Minibinder replacements against a DUF327 domain-containing protein

A phenylalanine stood out at one end of the mostly helical site on the target, a DUF327 domain-containing protein, with hydrophobic side chains of a 77-residue minibinder gathered around its ring. Every structure and binding outcome described here was computed, and none was measured.

Target sequence: MEVNKVNRTSGAKGTSKADGMTEKTTFTEILTQKRDATQIERFNQRLLDIERQGERLAEHRTVDDLNKFKRLVKDMLDETVKFGLKLEERQGFNRRGRNKIYKIIKEVDKKLLEVTDAALDKQKKNIEILALVGEIKGLLVNIYT

Starting binder sequence: SLDDGFEEFLETLMGQLKSSEPSFGIAIARYNFKIVRGILREEGLDSPEIMREVDRYQEEFLKELRRVFRERAEAQQ

In silico complex, binder last:
Amino acid sequence: MEVNKVNRTSGAKGTSKADGMTEKTTFTEILTQKRDATQIERFNQRLLDIERQGERLAEHRTVDDLNKFKRLVKDMLDETVKFGLKLEERQGFNRRGRNKIYKIIKEVDKKLLEVTDAALDKQKKNIEILALVGEIKGLLVNIYT
Amino acid sequence: SLDDGFEEFLETLMGQLKSSEPSFGIAIARYNFKIVRGILREEGLDSPEIMREVDRYQEEFLKELRRVFRERAEAQQ
Repeated sequence: MEVNKVNRTSGAKGTSKADGMTEKTTFTEILTQKRDATQIERFNQRLLDIERQGERLAEHRTVDDLNKFKRLVKDMLDETVKFGLKLEERQGFNRRGRNKIYKIIKEVDKKLLEVTDAALDKQKKNIEILALVGEIKGLLVNIYT
Repeated sequence: SLDDGFEEFLETLMGQLKSSEPSFGIAIARYNFKIVRGILREEGLDSPEIMREVDRYQEEFLKELRRVFRERAEAQQ
């Protein structure tokens, strides 16, 4: 069957060597050597940190808690774009996936404004802030769905 | 096939998610399995056989995570 390994063994000659230079790797080796496992664990931790800070923001409503929450979300968005674009480039990912990522980023930015307004509005209850935080958390995990 | 390192990854993930809000933890789990599938496709390790194996791992992982959340909720009564 057709091996889709377009090897550009630059400087090398002999077309038959392309397959001989490719070795199958285990899933563990792929994750470890490409450091993907560490990146995935960092993504998960960032999401959990956003959850924890969102709860703190809803309870305390300080400007400092608000700024920390926004920074965590913005940092997560930056990492999501970088990681998502790498997958898109390598897999020939379609334009729909890229547009989805950017659309979700716009929605998160809108929700951050709503969180800001709610956190500073003394008539808003903590549950309302938690609901907005929940929407942001949902948007962040939805990027790859 | 998937190996012991993948199972270790899943054990780490379970440990991270046990303390999360249940719906959020389930969403993160699904996100992680989507990333796993993406990595496998990138490396050409995406045969139907392997993808069915990933599906089974996800199904069992979510079943266990939901069980953990239920036990946590009952302990809070």

The first design combined two replacements in the binder, p.Phe9Trp and p.Glu21Ser, and computed binding went up from the start. In the binder's first helix, Phe9 had rested against target Ile40, whereas Trp9 only grazed target Ala37 and Ile40. In the loop that follows, Glu21 had hydrogen bonded to target Glu51 through its backbone while holding a like charge close to it. Ser21 kept the backbone bond, removed the charge and added a side-chain hydrogen bond to Glu51. That looked like favorable chemistry, but this comparison could not separate the two replacements. Both were carried forward in what became the current lead.

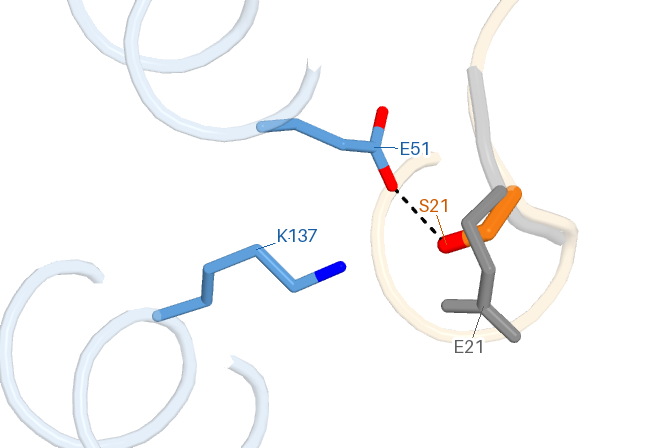
The p.Glu21Ser replacement beside target Glu51 and Lys137, with the old binder laid onto the new pose, the old side chain in gray, the new one in orange and target residues in blue. Dashes in these pictures mark polar contacts in a single prediction; the text goes by what most predictions agree on, which may be fewer bonds.

With p.Asn32Leu, the design was predicted to bind far worse than the current lead. Asn32, in the binder's second helix, had hydrogen bonded to target Asn44, and the leucine variant could not be placed reliably on the target. Leucine is similar in size but has no amide, so it probably left Asn44 short of a polar partner. Asn32 was kept.

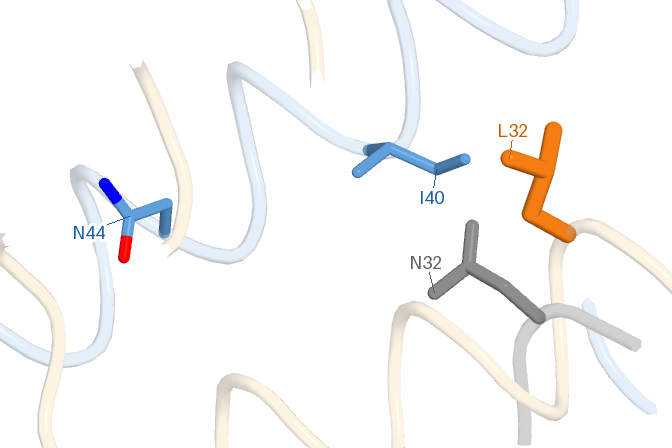
The p.Asn32Leu replacement with target Ile40 and Asn44.

Computed binding fell sharply with p.Gln16Val. From the binder's first helix, Gln16 had hydrogen bonded to target Asn44 and to the backbone of target Glu41. Val16 made neither bond and leaned on target Leu48 instead. Farther away, binder Glu42 gained a salt bridge to target Lys34 and lost its packing against target Arg90. A short hydrophobic side chain was apparently a poor trade for glutamine's reach and hydrogen bonds, and the current lead stood.

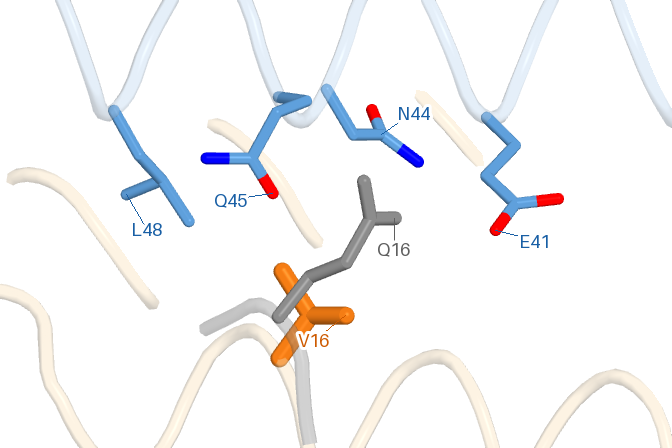
The p.Gln16Val replacement with target Glu41, Asn44, Gln45 and Leu48.

The charge reversal p.Glu7Lys left predicted binding about the same. Neither side chain at this first-helix position made lasting contact with the target, which probably explained why the sign of the charge mattered so little. The binder kept Glu7.

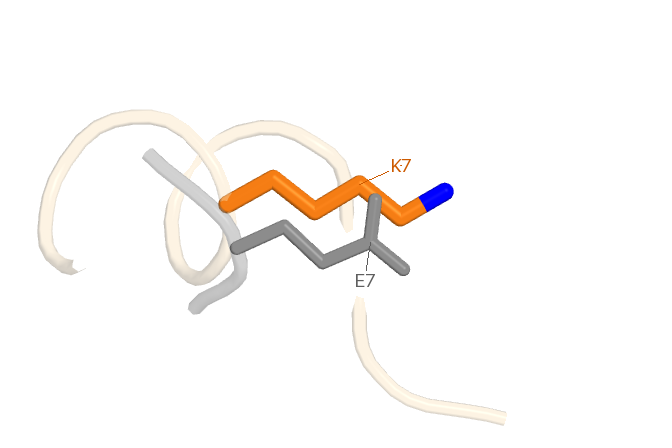
The p.Glu7Lys replacement, with no target residue near enough to be drawn.

The design carrying p.Phe24Val was predicted to bind much worse. Phe24, in the binder's second helix, had lain against target Leu47, Glu51, Lys137 and Val141, a patch where a broad ring can cover both hydrophobic side chains and the carbon stems of charged ones. The valine variant gave no trustworthy bound structure. Its small, branched side chain was probably unable to span the patch, and it was set aside.

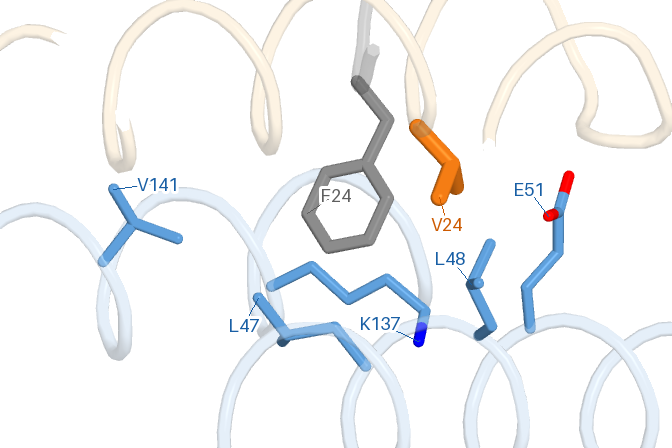
The p.Phe24Val replacement among target Leu47, Leu48, Glu51, Lys137 and Val141.

At the same position, p.Phe24Asn sent computed binding far down. The binder's placement was again too uncertain for new contacts to be read. Asparagine would have brought a polar amide to target Leu47 and Val141, but since the nonpolar valine had also fared badly, loss of the large ring was the likelier common cause. Phe24 stayed.

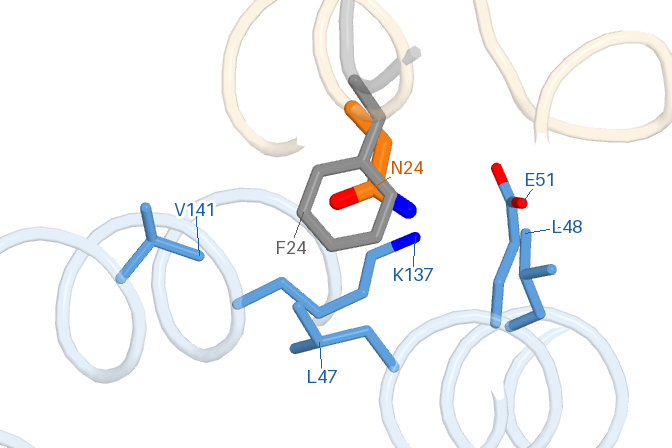
The p.Phe24Asn replacement among target Leu47, Leu48, Glu51, Lys137 and Val141.

Pairing p.Gln16Asn with p.Ser20Asp produced a large drop in computed binding, and no dependable arrangement of the complex emerged. Asparagine keeps glutamine's amide on a shorter arm, which may not have reached target Glu41 and Asn44. Binder Ser20, in the loop, had lightly brushed target Leu48 and Glu51, so aspartate there may have been repelled by Glu51. Either replacement or both could have been responsible, and neither was retained.

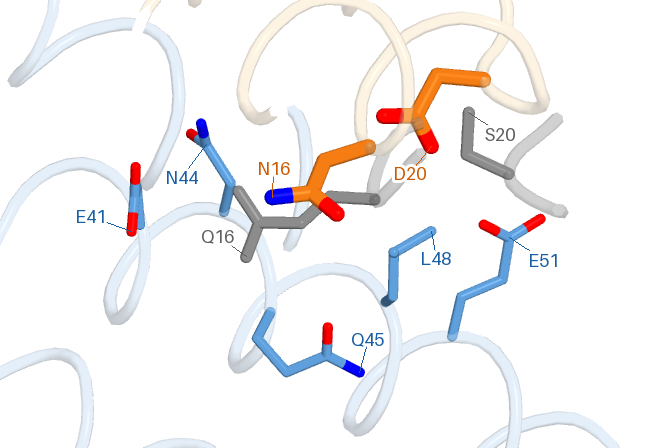
The p.Gln16Asn and p.Ser20Asp replacements with target Glu41, Asn44, Gln45, Leu48 and Glu51.

A design with p.Ser20His and p.Leu40Val was predicted to bind far worse than the current lead. Its position on the target was unresolved. Histidine may have crowded the edge of target Leu48 and Glu51, where serine had needed little room. In the binder's second helix, Leu40 had pressed against target Phe27, and the shorter valine may have left a gap. The effects could not be told apart, and both replacements were dropped.

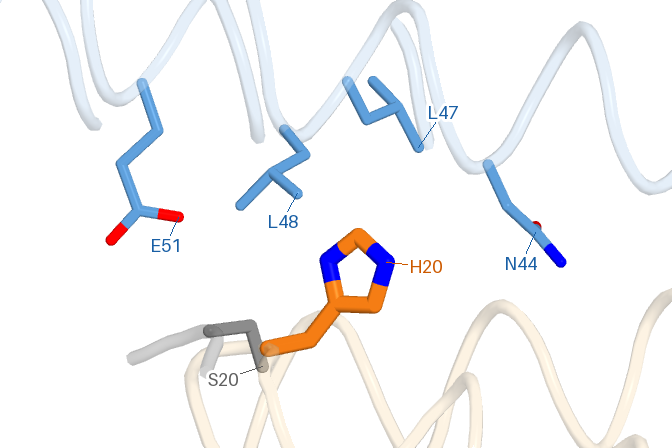
The p.Ser20His replacement with target Asn44, Leu47, Leu48 and Glu51.

Computed binding went up with the reversion p.Trp9Phe. In place of tryptophan's glancing contact with target Ala37 and Ile40, Phe9 settled back against Ile40, suggesting that the smaller ring fitted this surface more closely. The gain came despite the loss of a hydrogen bond from binder Lys34 to the backbone of target Thr145. This design became the current lead. It differed from the start only by Ser21, so the earlier improvement could now be assigned to that serine.

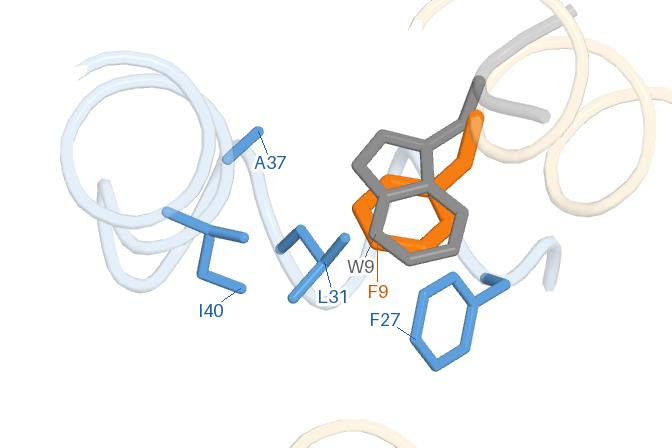
The p.Trp9Phe replacement with target Phe27, Leu31, Ala37 and Ile40.

Next came p.Tyr31Met, and the design was predicted to bind better. In the binder's second helix, Tyr31 had contacted target Phe43, Val141 and Tyr144. Met31 kept Val141 and Tyr144 and exchanged Phe43 for Leu47. New packing also appeared between binder Ile35 and target Tyr144, and between binder Asp3 and target Phe27. A slimmer, flexible side chain may have let the surfaces settle together more easily than the rigid ring had. Met31 joined the current lead.

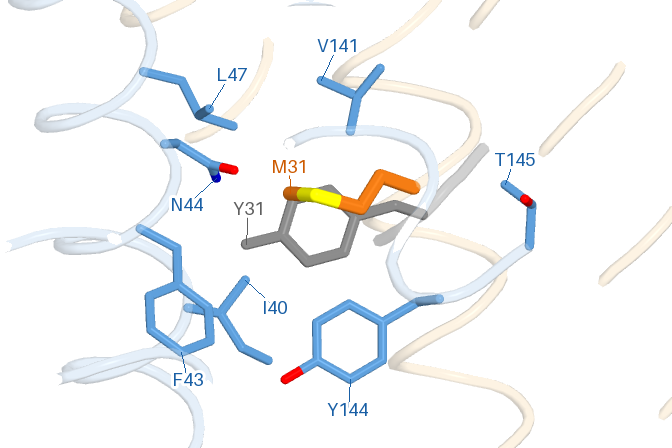
The p.Tyr31Met replacement with target residues including Phe43, Leu47, Val141 and Tyr144.

Together, p.Ser21Glu and p.Ile28Leu lowered computed binding. Glu21 kept the backbone bond to target Glu51 but gave up serine's side-chain bond and brought the like charges together again. In the second helix, Leu28 still met target Leu47 and Leu48 but lacked isoleucine's contact with target Asn44. Binder Asp3 and Ala27 lost their packing against target Phe27 and Val141, respectively, while binder Ile35 picked up target Leu87. The decline agreed with the earlier preference for Ser21, leaving the effect of Leu28 unknown. Neither replacement was carried forward.

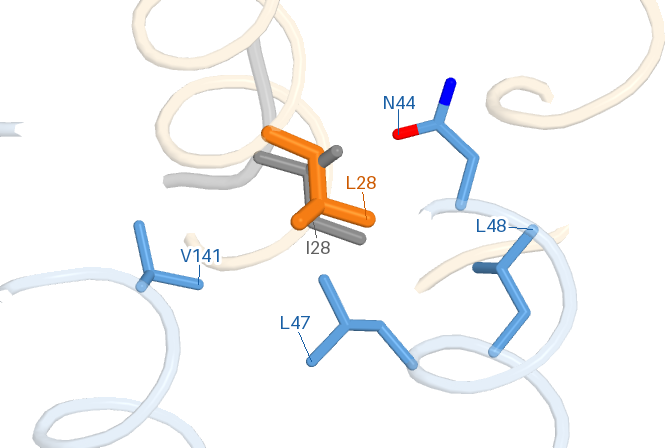
The p.Ile28Leu replacement with target Asn44, Leu47, Leu48 and Val141.

Predicted binding held roughly steady with p.Ile39Leu. Ile39, in the binder's second helix, had only skimmed target Ile30, Leu31, Asp36 and Ile40. Leu39 sat more firmly against Ile30, and binder Asp3 gained packing with target Thr28. The added contacts brought no clear benefit, so Ile39 remained.

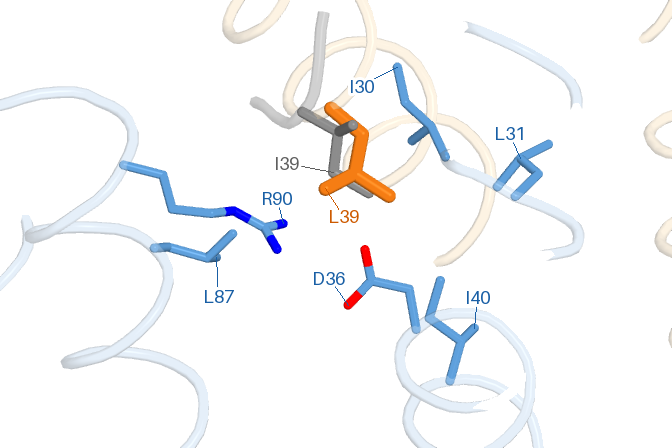
The p.Ile39Leu replacement with target Ile30, Leu31, Asp36, Ile40, Leu87 and Arg90.

The p.Asp3Thr design was expected to bind about as well as the current lead. In the binder's N-terminal loop, Asp3 had lain against target Phe27 and hydrogen bonded to the backbone of target Phe27 and Thr28, as well as to the Thr28 side chain. Thr3 held no persistent contact. The binder shifted, and its Leu17 came against target Leu48, which may have offset the loss. The replacement was not adopted.

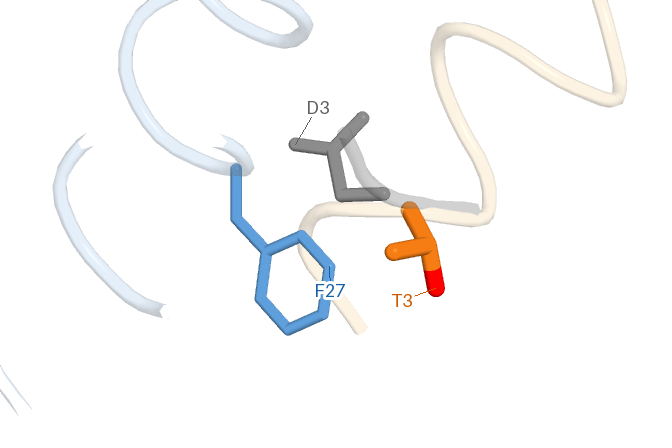
The p.Asp3Thr replacement near target Phe27, with the old binder laid onto the new pose.

Lengthening the same side chain with p.Asp3Glu made little difference to computed binding. Glu3 lost aspartate's hydrogen bonds and only just reached target Thr28. Binder Leu2 moved from target Phe27 to Glu29, while binder Val54 met target Phe27 and binder Leu17 met target Leu48. Taken with the threonine result, this suggested that the binder could rearrange to do without the Asp3 bonds. The current lead was unchanged.

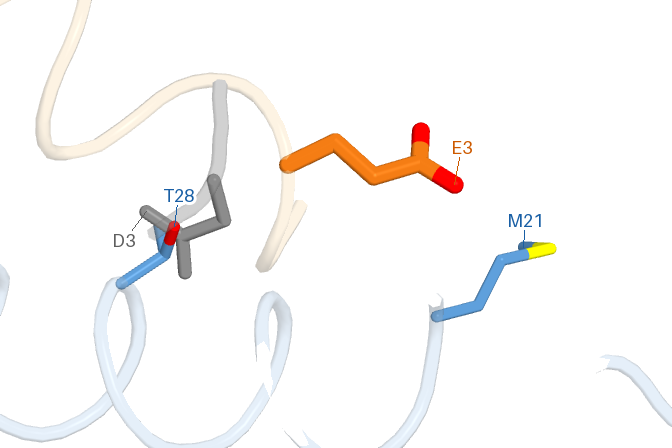
The p.Asp3Glu replacement near target Met21 and Thr28, with the old binder laid onto the new pose.

After p.Met31Asn, computed binding stayed about level. Asn31 gave up methionine's contacts with target Leu47 and Tyr144, but remained against target Val141 and hydrogen bonded to its backbone. Binder Leu17 and Ile28 gained contacts with target Leu48 and Val141, respectively. These interactions may have balanced the lost packing, and the result fitted the idea that shedding tyrosine's bulk mattered more than being hydrophobic. Met31 was retained.

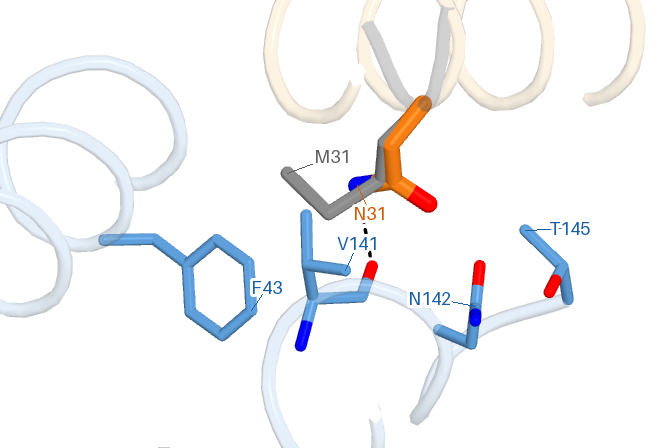
The p.Met31Asn replacement with target Phe43, Val141, Asn142 and Thr145, the old binder laid onto the new pose.

The p.Ile35Leu replacement had no clear effect on predicted binding. From the binder's second helix, both isomers nestled against target Ile40, Phe83 and Tyr144, so this hydrophobic patch seemed indifferent to where the side chain branched. Binder Glu42 also gained a hydrogen bond to the backbone of target Gln91. Ile35 stayed in place.

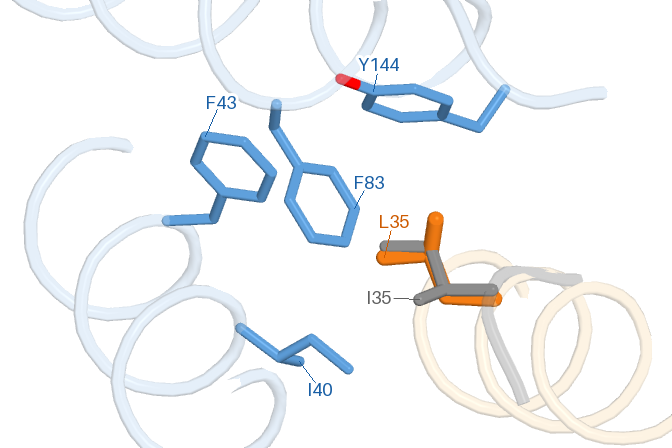
The p.Ile35Leu replacement with target Ile40, Phe43, Phe83 and Tyr144.

The best design of the series differed from the start by p.Glu21Ser and p.Tyr31Met. It was predicted to bind far better than the starting binder, and its interface was modelled with confidence.

Final binder sequence: SLDDGFEEFLETLMGQLKSSSPSFGIAIARMNFKIVRGILREEGLDSPEIMREVDRYQEEFLKELRRVFRERAEAQQ

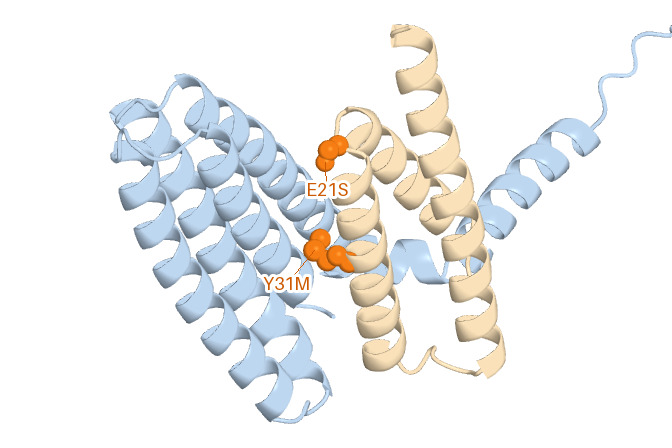
The whole final complex, with the target in pale blue, the binder in pale orange and the side chains from p.Glu21Ser and p.Tyr31Met as orange spheres.

Overall, the predictions favored a hydrophobic binder face with well-placed polar partners for target Asn44 and Glu51. The clearest preferences were for a large ring at binder position 24, over target Leu47 and Val141, and for the amides of binder Gln16 and Asn32 beside target Asn44. Next to target Glu51, they favored a small, neutral hydrogen-bond donor, serine, at binder position 21. Phenylalanine suited binder position 9 better than tryptophan, and methionine suited position 31 better than tyrosine, with asparagine about equal to methionine.

Binder Leu2, Phe6 and Leu40 surrounded target Phe27, and binder Glu42 formed a salt bridge with target Arg90, though none of these was tested alone. Binder positions 3, 7, 35 and 39 tolerated the replacements tried. The predictions argued against small side chains at binder position 24, hydrophobic substitutes for the amides at 16 and 32, and a negative charge at 21. Aspartate or histidine at 20, asparagine at 16, leucine at 28 and valine at 40 appeared only in pairs that lowered computed binding, so the case against each remained uncertain.